Biochemist: The target is a DUF2528 family protein from Pseudoalteromonas: MSNFERVIVTCNNDYEVTFAIDHSKINEAQWHQLNNFWIDAEDRLDEADGNVMTAVLVHLAKHCMCLQVTHDYNSYGVMSAFDCEKGEGQEGWPKMDGSQGILIQHCEPFEFVVDPDCDVTSKAIDAMPKLPRPSEEWL

The starting design is a 67-residue minibinder: SKARNMRKILAYFWMIDQFQGAKSPLSVKIAIDYLNEMKEIAEKGDEEMKEIYEEAKKIVEELIKNQ

Predicted structure:
Amino acid sequence: MSNFERVIVTCNNDYEVTFAIDHSKINEAQWHQLNNFWIDAEDRLDEADGNVMTAVLVHLAKHCMCLQVTHDYNSYGVMSAFDCEKGEGQEGWPKMDGSQGILIQHCEPFEFVVDPDCDVTSKAIDAMPKLPRPSEEWL
Amino acid sequence: SKARNMRKILAYFWMIDQFQGAKSPLSVKIAIDYLNEMKEIAEKGDEEMKEIYEEAKKIVEELIKNQ
């Protein structure tokens, strides 16, 4: 019934990135295109037990973590980094404001670990959530 | 701080590592930009930071060579 899904990637049981997915705007072939842009695509897919959305979102979460570290971004800053008009854009990635099917809803503050082990949980939701706020996580 | 700078160097290294084998001129340009950020940190950093920078440099040099 719902085309929307909340997906939480938890890395080292500590760092969480929360995504919201609009399945009416991104399909399996597009997930494979995103996965195949980067090295080790087959390994990521195998680690995700063939679930290509999971493979992509784990990789994206690791990238989001790096952006938080290199630029001191909050959730809004991370989301905006993928938009060539609001930020610099991220090669290989679409905008992450939900307009193309992927929203970065929240990046939890964390103790940084490079290339952590991640677990994924998900749940159907009734609507896409609001965008992260520009200033709330900076307070 | 030393710990904050180490986290930045490691984050840049991970992002550069993801570009291994890339052919796109834009990907190579981005990797070079990341390496330059690492260089600025490593020049003021300890031996470990310098070693990580040198490893990243090898990756970026290979990307450039394959252009």

Where do they meet?

Structural biologist: The binder's first helix lies against target His59, Lys62, His63, Cys66, Val69 and Thr70, all helical. Target loops supply Asp72, Phe112 and Val114 toward its beginning, and Trp38 and Ile39 near its end. The binder's following loop and second helix reach target Glu91. Every structure and change in binding here is a prediction, not a measurement.

Biochemist: What does Ala11Tyr/Phe19Glu do to the binder?

Structural biologist: Predicted binding is greatly reduced. In the first helix, Ala11 nestles against target Cys66, Val69 and Phe112, while Phe19 rests on target Trp38. The mutant cannot be placed reliably. Tyrosine may crowd a tight spot, and glutamate gives up an aromatic contact.

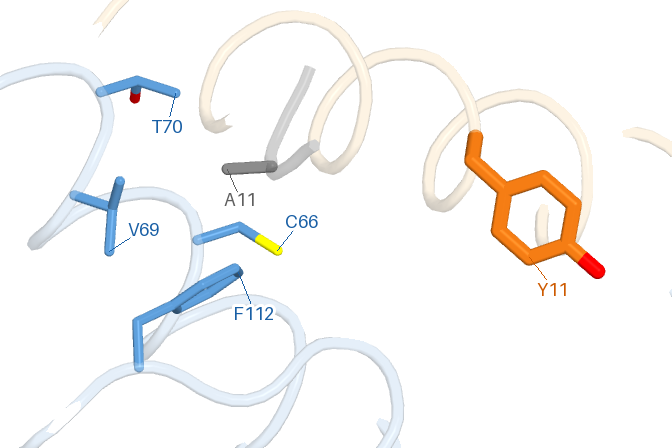
Ala11Tyr overlaid on the earlier pose, with the old side chain gray, the new one orange, and target Cys66, Val69, Thr70 and Phe112 blue. Each close-up shows one of several predicted models, with close polar atoms joined by dashes; the discussion ignores those that don't recur across predictions.

Biochemist: And Arg4Phe/Gln18Leu?

Structural biologist: It underperforms badly in silico, with no dependable binding mode. At opposite ends of the first helix, Arg4 normally forms a salt bridge with target Asp72, and Gln18 meets target Trp38 and His59. Phenylalanine cannot pair with that charge, though either substitution could be responsible.

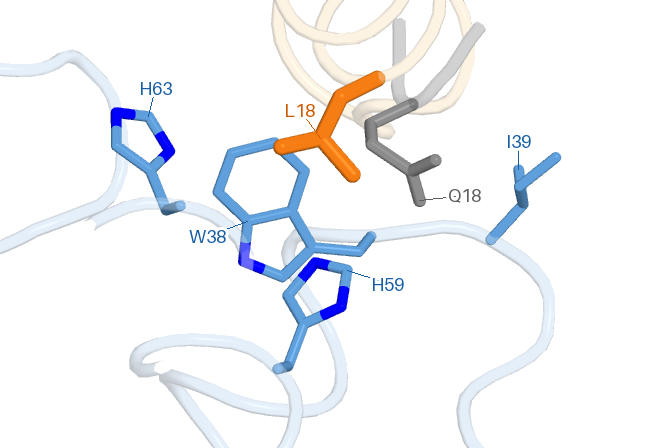
Gln18Leu with target Trp38, Ile39, His59 and His63.

Biochemist: How about Leu10Gln/Phe19Pro?

Structural biologist: That is expected to reduce affinity. Gln10 keeps leucine's contact with target Val114, but Pro19 only grazes target Trp38, and binder Leu26 loses target Glu91. Proline lacks phenylalanine's reach and may distort the helix end.

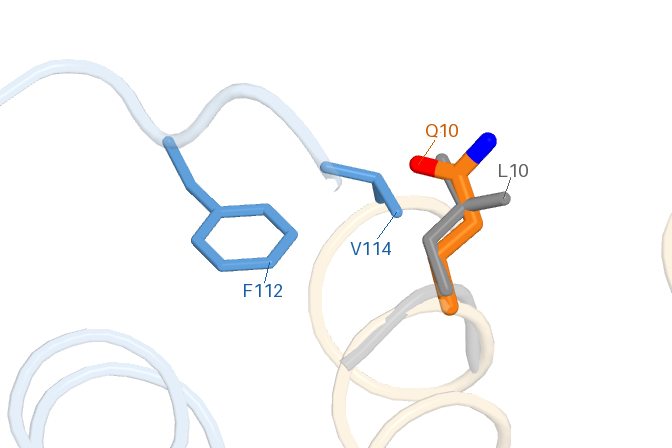
Leu10Gln with target Phe112 and Val114.

Biochemist: What happens with Ala11Ile/Trp14Asp?

Structural biologist: It is predicted to be very harmful, and its placement is uncertain. Trp14, in the first helix, ordinarily spreads across target His59, Lys62, His63 and Cys66. A short, charged aspartate cannot cover that surface, and branched isoleucine may not fit alanine's space.

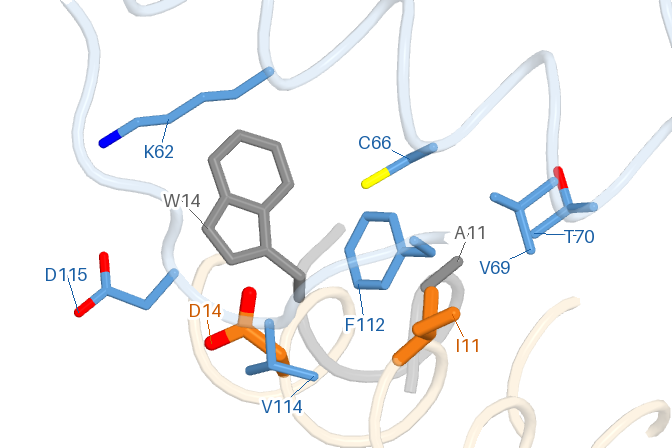
Ala11Ile/Trp14Asp with target Lys62, Cys66, Val69 and Phe112.

Biochemist: And Arg7Trp/Ala11Tyr?

Structural biologist: Predicted binding falls sharply, and no clear complex emerges. Arg7 and Ala11, a helical turn apart, both touch target Phe112, so two large rings probably overfill that area. The starting design remains the incumbent, our best so far.

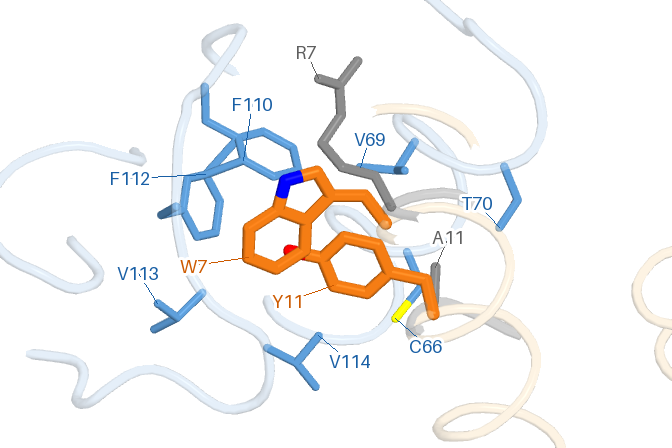
Arg7Trp/Ala11Tyr with target Cys66, Val69, Phe110 and Phe112.

Biochemist: What about Lys2Asn/Leu26Ser?

Structural biologist: This mutant outperforms the start in silico and becomes the incumbent. Position 2 makes no lasting target contact either way. In the second helix, Ser26 hydrogen-bonds to target Glu91, where leucine merely leaned. A hydroxyl plausibly suits that carboxylate better, although its contribution is not isolated. Binder Arg7 also gains target Glu111, while Ala11 loses target Phe112.

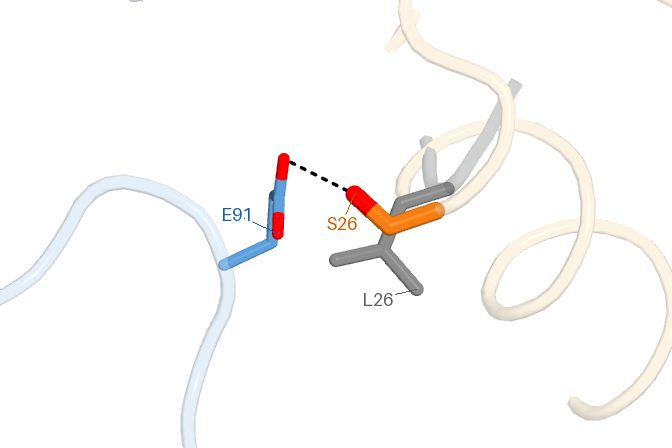
Leu26Ser with target Glu91.

Biochemist: On that background, what does Lys8Leu/Tyr12Phe do?

Structural biologist: It is expected to reduce affinity greatly. In the incumbent's first helix, Lys8 lies against target Val69 and Tyr12 against target Thr70. The mutant has no trustworthy placement. Lysine's charge or tyrosine's hydroxyl may matter, but those packing contacts alone do not explain the loss.

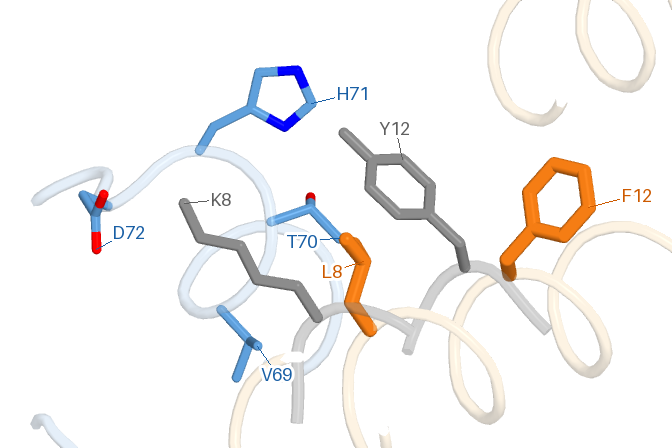
Lys8Leu/Tyr12Phe overlaid on the earlier pose, with target Val69, Thr70, His71 and Asp72.

Biochemist: And Tyr12Asn/Gln18Ser?

Structural biologist: Predicted binding is much reduced, with the arrangement unresolved. Both side chains shrink, so Asn12 may fall short of target Thr70, and Ser18 of target Trp38 and His59. Staying polar is apparently not enough.

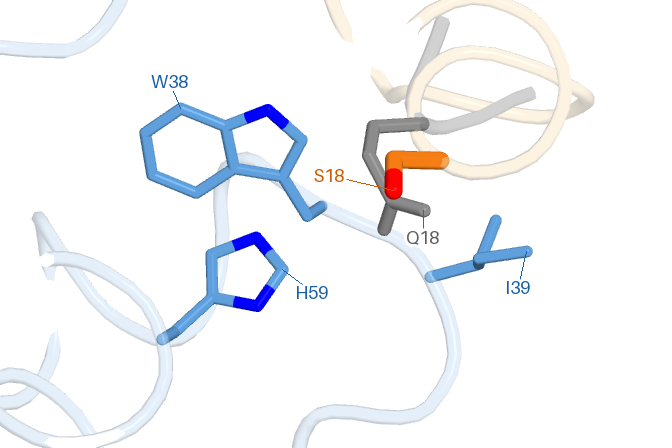
Gln18Ser with target Trp38, Ile39 and His59.

Biochemist: How does Ala11Asp/Met15His fare?

Structural biologist: It underperforms severely in silico and finds no convincing fit. The incumbent's Ala11 touches target Cys66 and Val69, and Met15, one turn along, touches target His63 and Cys66. Burying aspartate's charge would probably be costly, and histidine lacks methionine's flexible, nonpolar chain.

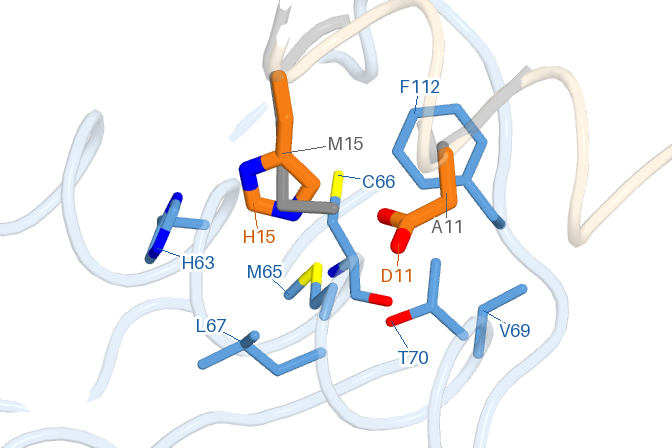
Ala11Asp/Met15His overlaid on the earlier pose, with target His63, Cys66, Val69 and Thr70.

Biochemist: What about Trp14Tyr/Gln18His?

Structural biologist: The pair is predicted to be harmful. Tyr14 keeps target Lys62 and Cys66 and adds target Asp115, but loses both histidines that tryptophan covers. His18 only brushes target Trp38, Ile39 and His59. Binder Phe19 shifts from target Glu91 to target His59 and His63, seemingly without making up for the looser packing.

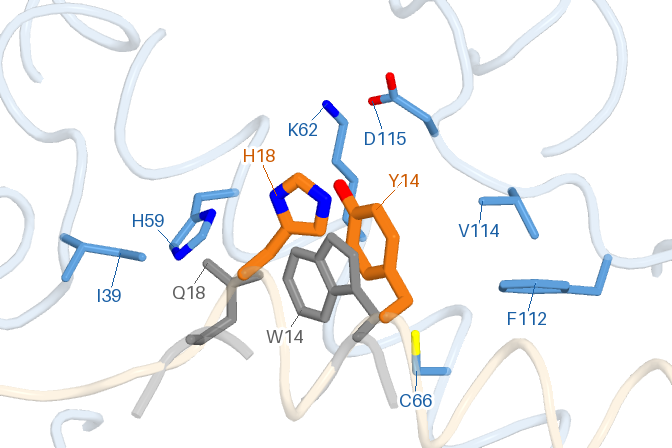
Trp14Tyr/Gln18His with target Ile39, His59, Lys62, Cys66 and Asp115.

Biochemist: And Lys8Asn/Ser27Thr?

Structural biologist: A large reduction in affinity is expected, and the mutant's position is unclear. Asparagine may not reach target Val69 as lysine does. Ser27, in the second helix, sits against target Glu91 and hydrogen-bonds to it. Threonine retains the hydroxyl, but its extra methyl could disturb that geometry.

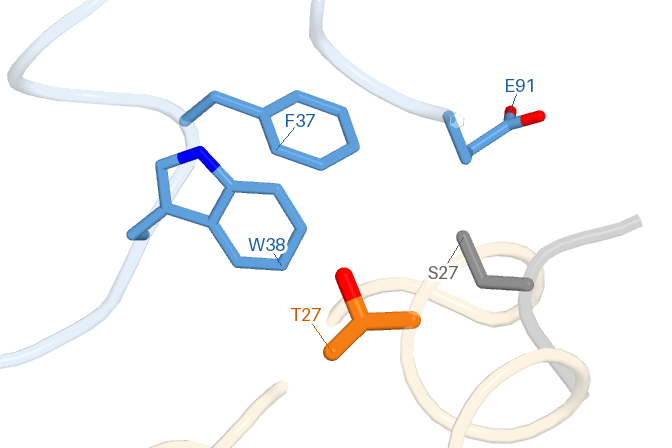
Ser27Thr with target Phe37, Trp38 and Glu91.

Biochemist: What comes of Gln20Arg/Met49Gln?

Structural biologist: Predicted binding is improved, and both substitutions carry forward. In the binder's loop, Arg20 settles against target Ile39, which glutamine hardly reaches, perhaps because the longer side chain offers more packing surface. Ala11 also regains target Phe112. Position 49, in the third helix, has no persistent target contact before or after, though an indirect contribution is possible.

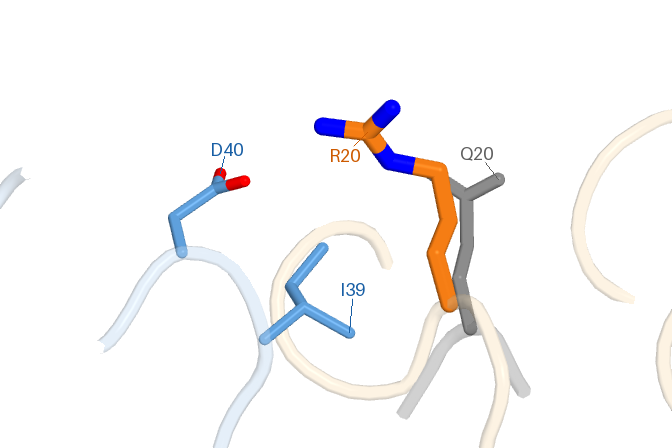
Gln20Arg with target Ile39 and Asp40.

Biochemist: How about Ala3Glu/Ile30Thr?

Structural biologist: It is expected to enhance affinity, and becomes the incumbent. Neither residue at position 3 steadily engages the target. In the second helix, Thr30 lies against target Glu91 as isoleucine does, but may be a better neighbour for a charge. Elsewhere, Lys8 gains a salt bridge to target Asp72, Ser27 a backbone hydrogen bond to target Glu91, and Tyr34 a hydrogen bond to target Gln90. These may outweigh Ser24's lost hydrogen bond to target Glu91.

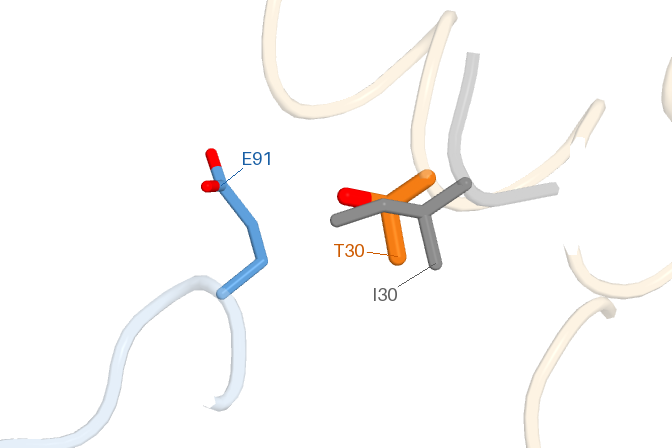
Ile30Thr with target Glu91.

Biochemist: And Met15Leu/Phe19Arg?

Structural biologist: That mutant underperforms by a wide margin in silico. Leu15 keeps target His63 and Cys66 but misses target Thr70. Arg19 lies on target Trp38, whereas the incumbent's Phe19 meets target Glu91. That glutamate regains its hydrogen bond with binder Ser24, but loses one with binder Ser27 and its contact with binder Thr30. Both patches appear disturbed.

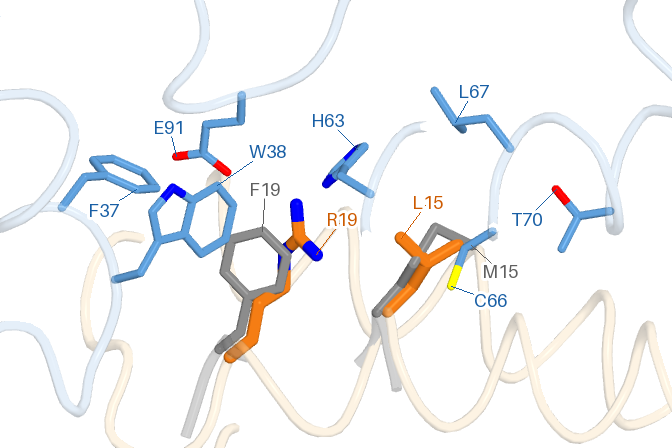
Met15Leu/Phe19Arg with target Trp38, His63, Cys66, Thr70 and Glu91.

Biochemist: What does Ala11Glu/Met15Arg do?

Structural biologist: It is predicted to be strongly harmful, leaving no credible docking. Ala11 and Met15 together cover target His63, Cys66, Val69, Thr70 and Phe112. This largely nonpolar patch probably cannot compensate for stripping water from two charged groups.

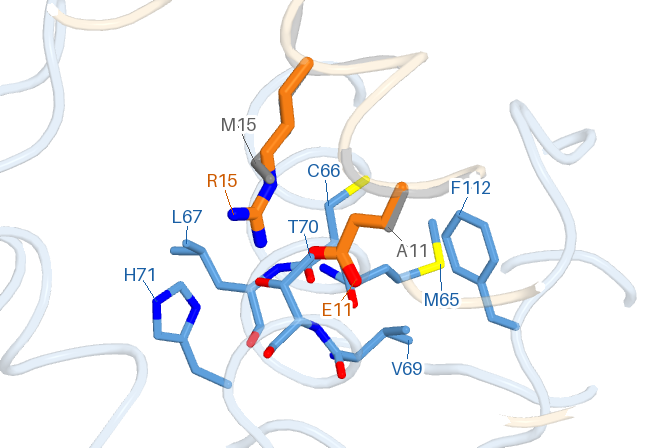
Ala11Glu/Met15Arg overlaid on the earlier pose, with target Cys66, Val69, Thr70 and Phe112.

Biochemist: And Lys8Ser/Ala11Leu?

Structural biologist: Predicted binding is reduced drastically, without a reliable complex. Serine cannot reproduce Lys8's salt bridge to target Asp72 and offers little to target Val69. Leucine keeps position 11 nonpolar but may be too large beside target Cys66, Val69 and Phe112.

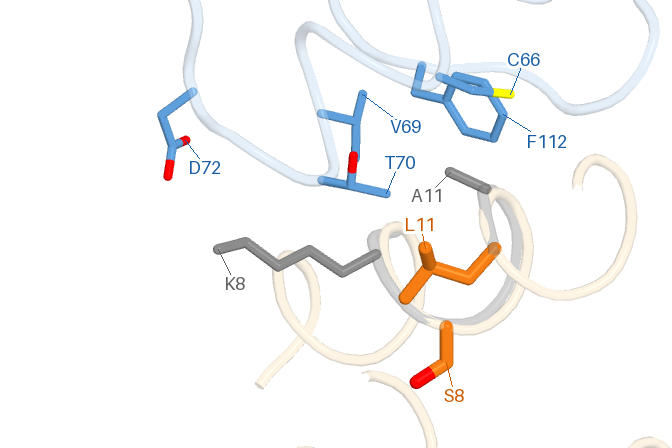
Lys8Ser/Ala11Leu overlaid on the earlier pose, with target Cys66, Val69, Asp72 and Phe112.

Biochemist: Which design comes out best overall?

Structural biologist: The one carrying Lys2Asn/Ala3Glu/Gln20Arg/Leu26Ser/Ile30Thr/Met49Gln far outperforms the start in silico, with a confidently modelled interface. Its sequence is: SNERNMRKILAYFWMIDQFRGAKSPSSVKTAIDYLNEMKEIAEKGDEEQKEIYEEAKKIVEELIKNQ

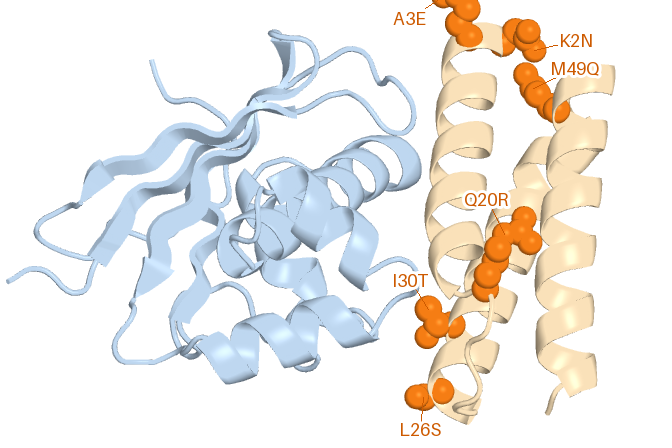
The final complex, with the target pale blue, the binder pale orange and side chains differing from the start as orange spheres.

Biochemist: So what does this target want from a binder?

Structural biologist: The predictions favor a closely fitted first helix: tiny Ala11 against target Cys66, Val69 and Phe112, broad Trp14 across target His59, Lys62 and His63, and flexible Met15 reaching target Thr70. Tyr12, Gln18 and Phe19 flank that core. Positive side chains at binder positions 4, 7 and 8 complement target Asp72 and Glu111. They also favor a long side chain at 20 beside target Ile39, and small hydroxyl-bearing ones at 26, 27 and 30 around target Glu91.

They argue against bulk or charge at 11, smaller residues at 14, charge at 15 or 19, proline at 19, and giving up Lys8. Because the substitutions come in pairs, each preference at a single position remains an inference.